Student: The target is an RNA-binding protein from a Flavobacteriaceae bacterium: MTKNYKIKKVSSVIKDIINQEQLIDGINNIKVINSWKKIVGKNIISYTTNMKFINGNLHIKLKSAPLRNELNFNKQNLLNEINEDLKEKIVKKIIFN

The starting binder is a nanobody, numbered sequentially along its chain: QVQLVESGGGLVQAGGSLRLSCAASGRILSKYSNGWFRQAPGKEREFVAVVFGSTGGTDYAHSVKGRFTISRDNAKNTVYLQMNSLKPEDTAVYYCAVSRNFLNILEFDYWGQGTQVTVSS

Computed backbone of the complex, before any changes:
Amino acid sequence: MTKNYKIKKVSSVIKDIINQEQLIDGINNIKVINSWKKIVGKNIISYTTNMKFINGNLHIKLKSAPLRNELNFNKQNLLNEINEDLKEKIVKKIIFN
Amino acid sequence: QVQLVESGGGLVQAGGSLRLSCAASGRILSKYSNGWFRQAPGKEREFVAVVFGSTGGTDYAHSVKGRFTISRDNAKNTVYLQMNSLKPEDTAVYYCAVSRNFLNILEFDYWGQGTQVTVSS
Repeated sequence: MTKNYKIKKVSSVIKDIINQEQLIDGINNIKVINSWKKIVGKNIISYTTNMKFINGNLHIKLKSAPLRNELNFNKQNLLNEINEDLKEKIVKKIIFN
Repeated sequence: QVQLVESGGGLVQAGGSLRLSCAASGRILSKYSNGWFRQAPGKEREFVAVVFGSTGGTDYAHSVKGRFTISRDNAKNTVYLQMNSLKPEDTAVYYCAVSRNFLNILEFDYWGQGTQVTVSS
């Protein structure tokens, strides 16, 4: 009969969990940024001076106040569209600076 | 289906004024970004002005700021470009455009045929 797995040492299990979480966070960062670019299009990207995804928050800095105000007015629709594109609720909030 | 028809172009002396109109059918302009672009011979099409659907905010190319005004008449489903203090370098074909949707607010998928503006010195 085939046996199930060897049990790793506790320190090795903790290290594997940490490495997997760091990889998942990196993948989610890339997915979120790519989904944002897909949804808003490349012309808005040319107005973007900074973009980062940290702790469920997508931070967007724009060099046009009228553009920022329009996107901020629609931020809940943008949030929903990103999470729909990702097929899970990865983004918790969009913050425009 | 979306159709955009520009009008109001023509020949004008430097320092003069023109008002361009863009009448839309098949789409309610007030829900989307409405833009004006222009293309001079041998040059790439360039942004002139935009009015945003949700806030009504406007933005302009640096070269026309203070001289041109974009506006919208929701009852007529029409966007305008008031062009004052015209210069020979404003000579171009002017295009009306409407954004893809209300989230892709600078991605313009719908375009008019263009109207010629010629500014003589």

Where do they meet?

Tutor: On a mostly helical face of the target. The binder's CDR2 sits against target residues from S64 to N74, while CDR3 reaches from I39, N43 and Y47 across L67 and L71 to E81. Every structure here is computed, so each effect on binding is a prediction, not a measurement.

Student: Call the best design so far the parent sequence. How does the first trial, T55→Q/E107→N, compare with it?

Tutor: It is predicted to underperform badly. In CDR2, Q55 lacks threonine's side-chain hydrogen bond to the target's E70. In CDR3, E107 bonds to the target's N43 and the backbone of K42 and N43, whereas the shorter, neutral N107 only grazes N43. Either loss could be responsible.

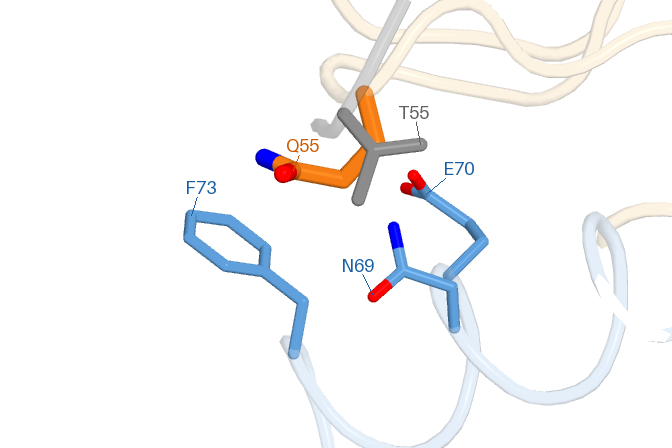
T55→Q beside target N69, E70 and F73, with the old side chain gray, the new one orange and target residues blue. In every panel, a dashed line is a polar contact in that particular model; the discussion ignores those that don't recur across predictions.

Student: Does G53→V/S54→Y hurt binding?

Tutor: Yes, it is predicted to. V53 gains a backbone hydrogen bond to the target's E70, but Y54 gives up serine's side-chain bonds to E70 and N74, resting against them instead. The binder's T55 also loses touch with the target's F73, so the added bulk may displace the loop.

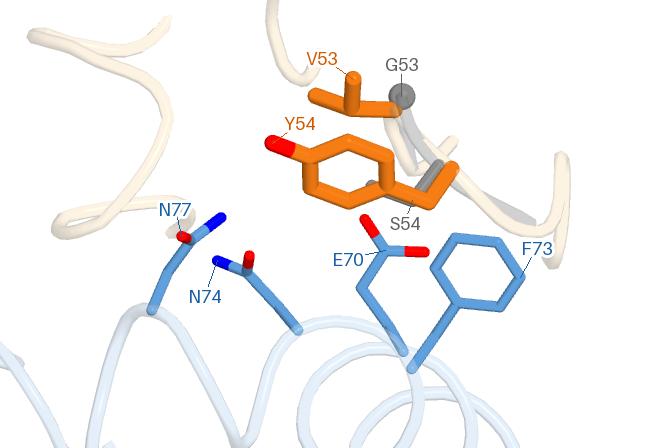
G53→V/S54→Y with target E70, F73, N74 and N77.

Student: I need a binder at least as good as the parent sequence. Does T55→Y/N104→I clear that bar?

Tutor: No, it is expected to fall far short. Y55 lies against the target's N69, E70 and F73 but lacks threonine's side-chain bond to E70. The nonpolar I104 cannot reproduce asparagine's hydrogen bond to the backbone of target I39, and the binder's E107 loses its bonds to N43.

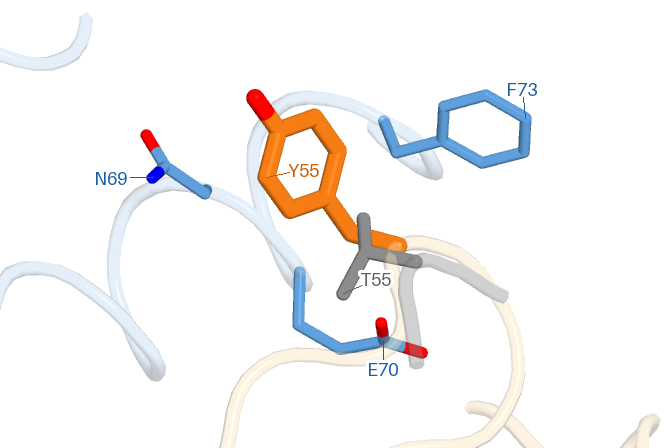
T55→Y with target N69, E70 and F73.

Student: Would S54→L/F102→K bind better or worse?

Tutor: Better, by prediction, so it becomes the parent sequence. L54 keeps the backbone bond to the target's E70 and trades serine's side-chain bonds for close contact with E70, F73 and N74, plausibly a good nonpolar fit beside that phenylalanine. In CDR3, K102 replaces aromatic contact with the target's N74 and N77 with a backbone bond to N74. The credit cannot be divided between the changes.

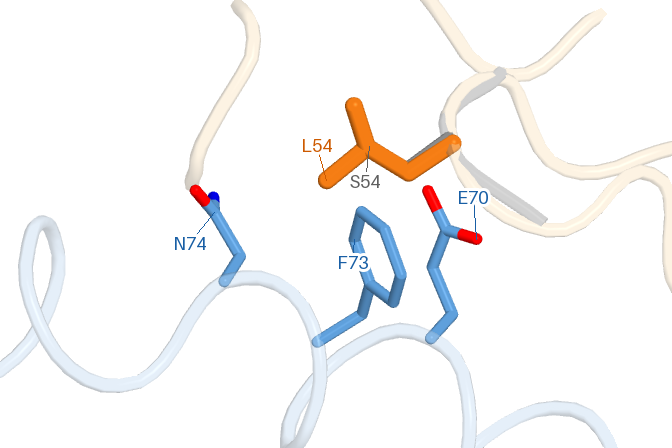
S54→L with target E70, F73 and N74.

Student: Evaluate D59→S/I105→T against the new parent sequence.

Tutor: It probably binds much less well. The shorter S59 loses aspartate's hydrogen bond to the target's S64. I105 nestles against the target's L67, E70 and L71, while T105 only brushes that area. A small polar side chain likely suits those leucines poorly.

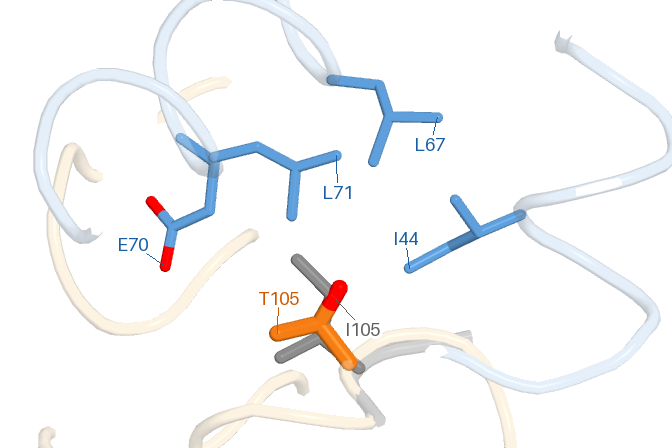
I105→T with target I44, L67, E70 and L71.

Student: Is L54→Y/L106→Y harmful?

Tutor: Yes, the predicted loss is large. Both tyrosines keep the leucines' contacts, and Y106 even adds a hydrogen bond to the target's Y47, so those contacts do not explain it. The binder's L103, N104 and E107 each lose some contact, which may mean CDR3 shifts to accommodate a ring.

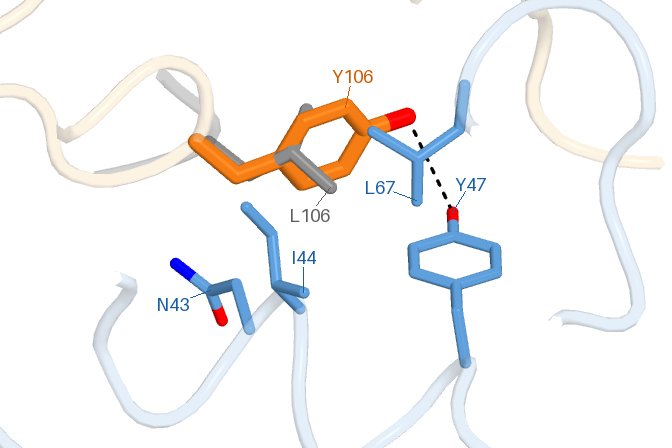
L106→Y with target N43, I44, Y47 and L67.

Student: Is G53→P/L54→I at least as good as the parent sequence?

Tutor: Yes, it is predicted to match it, and the parent sequence stays. P53 has no backbone NH, and it rests against the target's E70 where glycine makes a hydrogen bond. I54 preserves leucine's contacts with E70, F73 and N74, suggesting that either aliphatic shape fits.

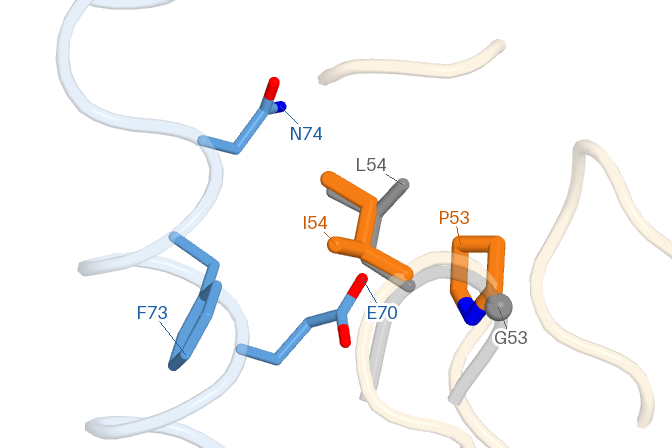
G53→P/L54→I with target E70, F73 and N74.

Student: Better or worse with F52→Y/L106→V?

Tutor: Far worse, in the model. Y52 keeps phenylalanine's contacts with the target's P66, L67 and E70. V106 still touches the target's N43 and I44 but no longer reaches Y47 or L67. That underfilled hydrophobic patch is the likelier cause, though the added hydroxyl at 52 may contribute.

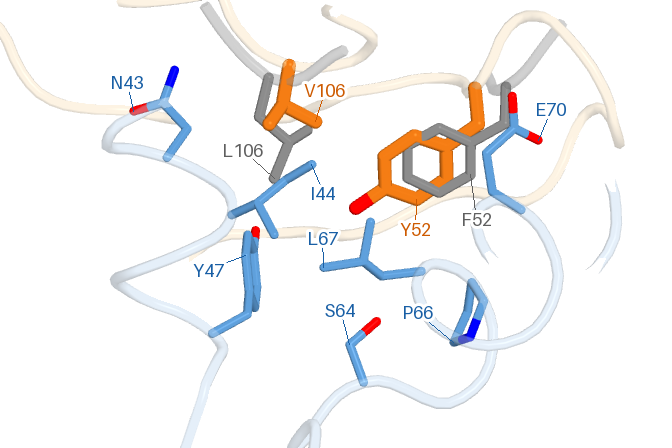
F52→Y/L106→V with target N43, I44, Y47, S64, P66, L67 and E70.

Student: How does L103→N/I105→V compare?

Tutor: It probably underperforms the parent sequence. N103 hydrogen-bonds to the target's N74 and N77 but gives up leucine's contact with I39 and E81. The smaller V105 touches target I44 in place of L67, E70 and L71. The new polar bonds apparently do not repay the lost nonpolar contact.

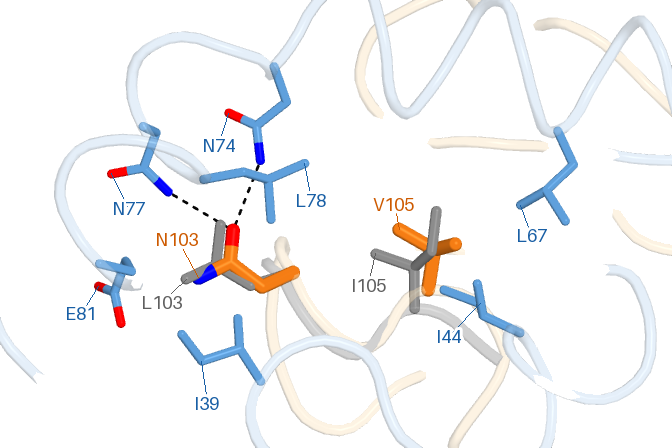
L103→N/I105→V with target I39, I44, L67, N74, N77, L78 and E81.

Student: Does L103→N/L106→Y weaken binding?

Tutor: Yes, severely, according to the prediction. Here N103 only skims the target. Y106 retains contact with target I44 alone, losing Y47, L67 and the backbone bond to N43. Replacing both leucines seems to unseat CDR3.

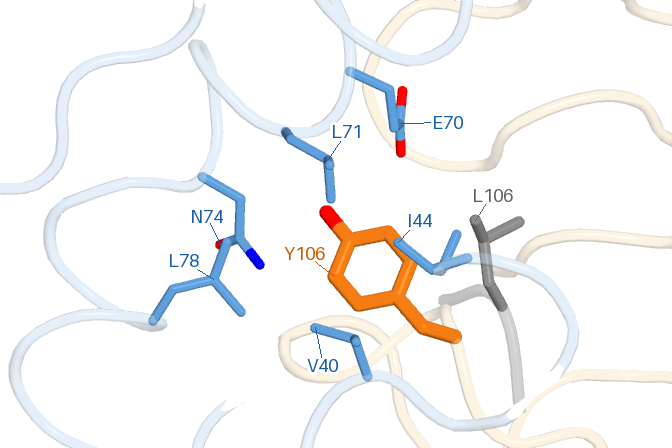
L106→Y, with the old binder laid onto the new pose, beside target V40, I44, E70, L71, N74 and L78.

Student: Does G56→D/L103→Y meet the standard of the parent sequence?

Tutor: Yes, the computed result is about level, so the parent sequence stays. In CDR2, G56 hardly meets the target's E70, and D56 makes no lasting contact. Y103 covers the target's I39, N77, L78 and E81 just as leucine does, so this spot appears to have room for a ring.

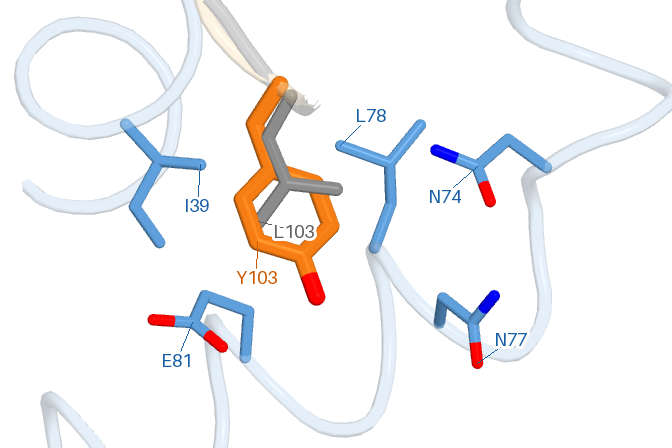
L103→Y with target I39, N74, N77, L78 and E81.

Student: Would D59→N/N104→Q bind better or worse?

Tutor: Neither; it is predicted to be about the same and is not carried forward. N59 keeps the hydrogen bond to the target's S64, which suggests that bond needs no charge. Q104 stays against target V40 and adds a bond to the backbone of K38, while the binder's L103 loses contact with I39 and L78.

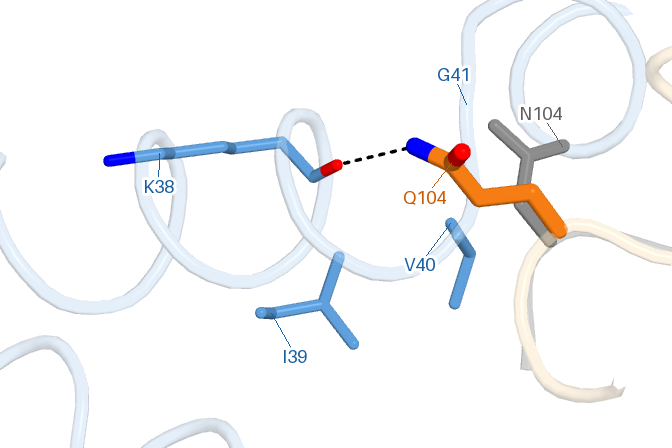
N104→Q with target K38, I39, V40 and G41.

Student: Evaluate S33→T/N104→K.

Tutor: It probably outperforms the parent sequence, and it takes over that role. Position 33 in CDR1 has no lasting target contact either way. Where N104 touches the target's V40, the long lysine lies along I39, V40 and G41, and the binder's E107 regains its bonds to N43. That points to K104, although an indirect effect of T33 remains possible.

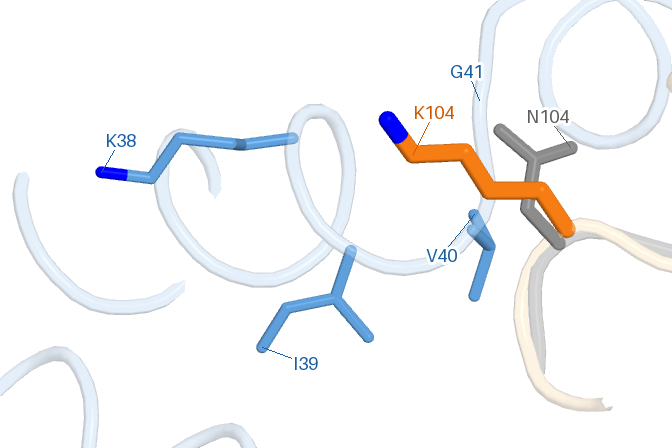
N104→K with target K38, I39, V40 and G41.

Student: Does K104→T/L106→H hurt?

Tutor: Yes, it is predicted to hurt greatly. The variant has no reliable modeled placement, so its contacts cannot be read. I can only infer that threonine is too short to follow lysine along the target's I39 to G41, or that polar histidine replaces leucine poorly among I44, Y47 and L67.

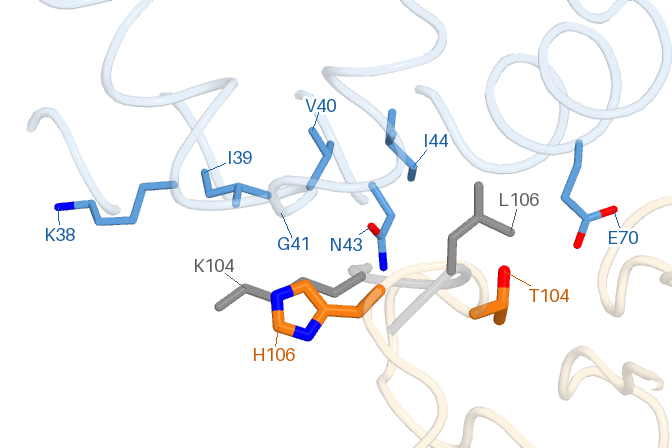
K104→T/L106→H, with the variant laid onto the earlier design's pose, beside target K38, I39, V40, G41, N43, I44 and E70.

Student: Does K104→Y/E107→Q at least equal the parent sequence?

Tutor: No, it is expected to miss by a wide margin. Y104 keeps contact with the target's I39 and bonds to E81, but leaves V40 and G41. Q107 bonds to the backbone of target I39, abandoning K42 and N43. Glutamine is nearly glutamate's size, so the negative charge may be what holds position 107 by those backbone NH groups.

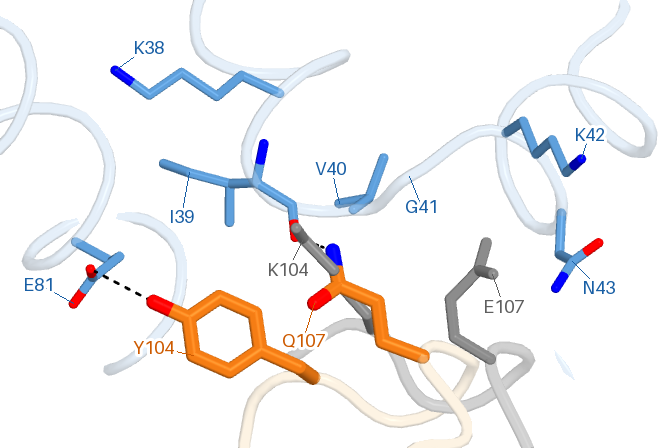
K104→Y/E107→Q with target K38, I39, V40, G41, K42, N43 and E81.

Student: Is T55→D/L103→M better or worse?

Tutor: Much worse, by prediction. M103 keeps leucine's contact with the target's I39 and E81 and adds N77 and L78. D55 bonds to target N69, but loses threonine's hydrogen bonds to E70 and puts a negative charge beside that glutamate. Repulsion there is the more plausible cause.

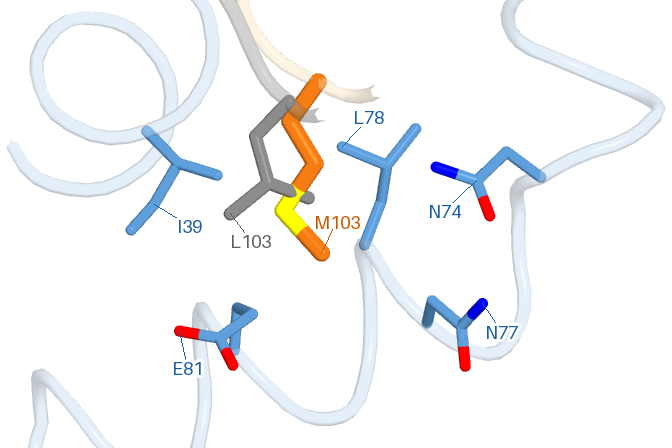
L103→M with target I39, N74, N77, L78 and E81.

Student: How does L29→I/I105→P fare?

Tutor: It probably matches the parent sequence, which stays. Position 29 in CDR1 makes no sustained target contact with either residue. P105 leaves the target's L67 but keeps E70 and picks up I44 and L71. Its nonpolar ring seems to cover this patch adequately despite being small.

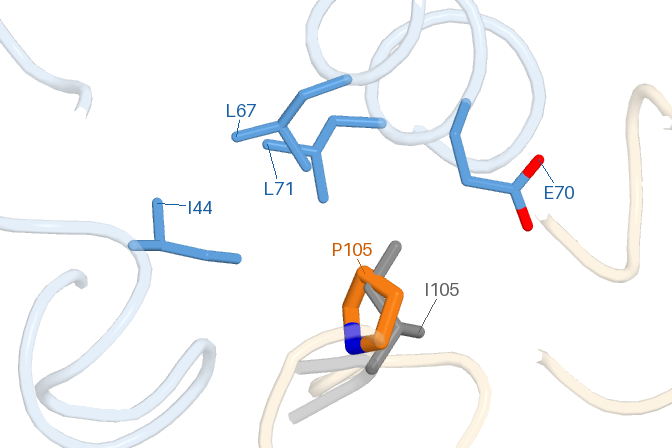
I105→P with target I44, L67, E70 and L71.

Student: Does F52→W/E107→H cost any binding?

Tutor: Yes, the predicted cost is large. W52 still lies against the target's P66, L67 and E70, though the binder's L106 loses L67, perhaps through crowding. H107 loses all of glutamate's bonds to the target's K42 and N43, the clearer structural loss.

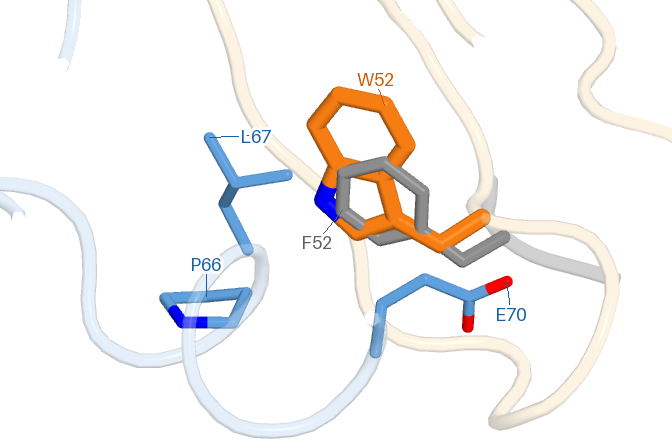
F52→W with target P66, L67 and E70.

Student: Does F52→N/T55→K hold up against the parent sequence?

Tutor: No, it is predicted to fall far below, and its position on the target is too uncertain to interpret. N52 removes the ring that covers the target's P66 and L67, and K55 removes the hydroxyl that bonds to E70. A positive charge near that glutamate does not rescue this pair.

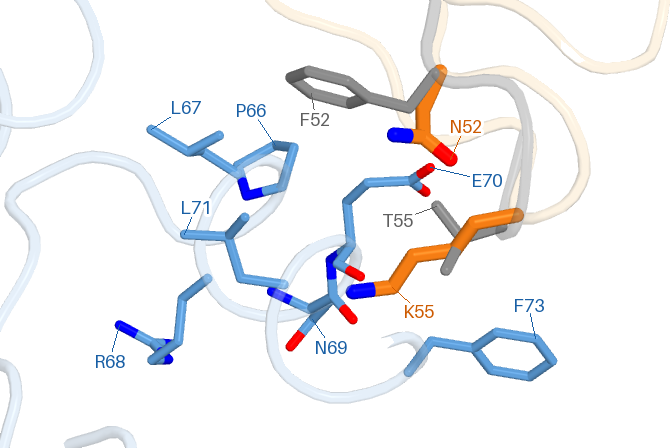
F52→N/T55→K, with the variant laid onto the earlier design's pose, beside target P66, L67, R68, N69, E70, L71 and F73.

Student: Which design is best overall?

Tutor: The one carrying S33→T/S54→L/F102→K/N104→K, which is predicted to bind far better than the start, with a confidently modeled interface: QVQLVESGGGLVQAGGSLRLSCAASGRILSKYTNGWFRQAPGKEREFVAVVFGLTGGTDYAHSVKGRFTISRDNAKNTVYLQMNSLKPEDTAVYYCAVSRNKLKILEFDYWGQGTQVTVSS

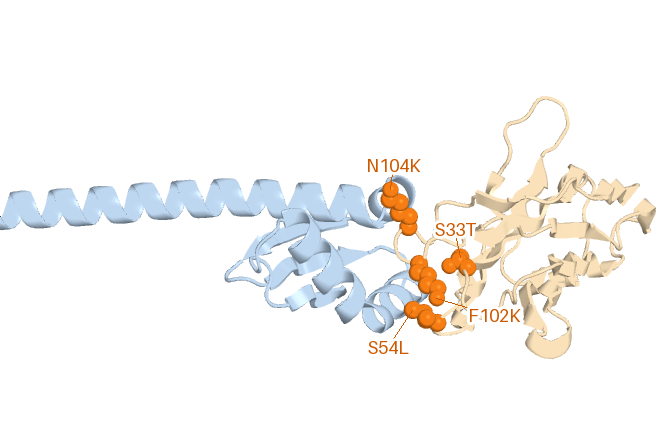
The final complex, with the target pale blue, the binder pale orange and side chains that differ from the start as orange spheres.

Student: What does this target want from a binder?

Tutor: The predictions favor nonpolar contact flanked by well-placed hydrogen bonds, though the paired changes make each position's role an inference. In CDR2, they favor F52 over the target's P66 and L67, leucine or isoleucine at 54 beside F73, and T55 bonded to E70. Aspartate or asparagine at 59 reaches the target's S64.

In CDR3, they favor L106 against the target's I44, Y47 and L67, and E107 at K42 and N43. Position 103 takes leucine or tyrosine, 104 does best with lysine along the target's I39 to G41, and 105 takes isoleucine or proline. K102 belongs to the best design but contributes a backbone bond rather than a side-chain one.

Every variant replacing F52, T55, L106 or E107 is predicted to be much worse. The predictions also argue against tyrosine at 54, asparagine at 103, threonine or valine at 105, and a negative charge next to the target's E70.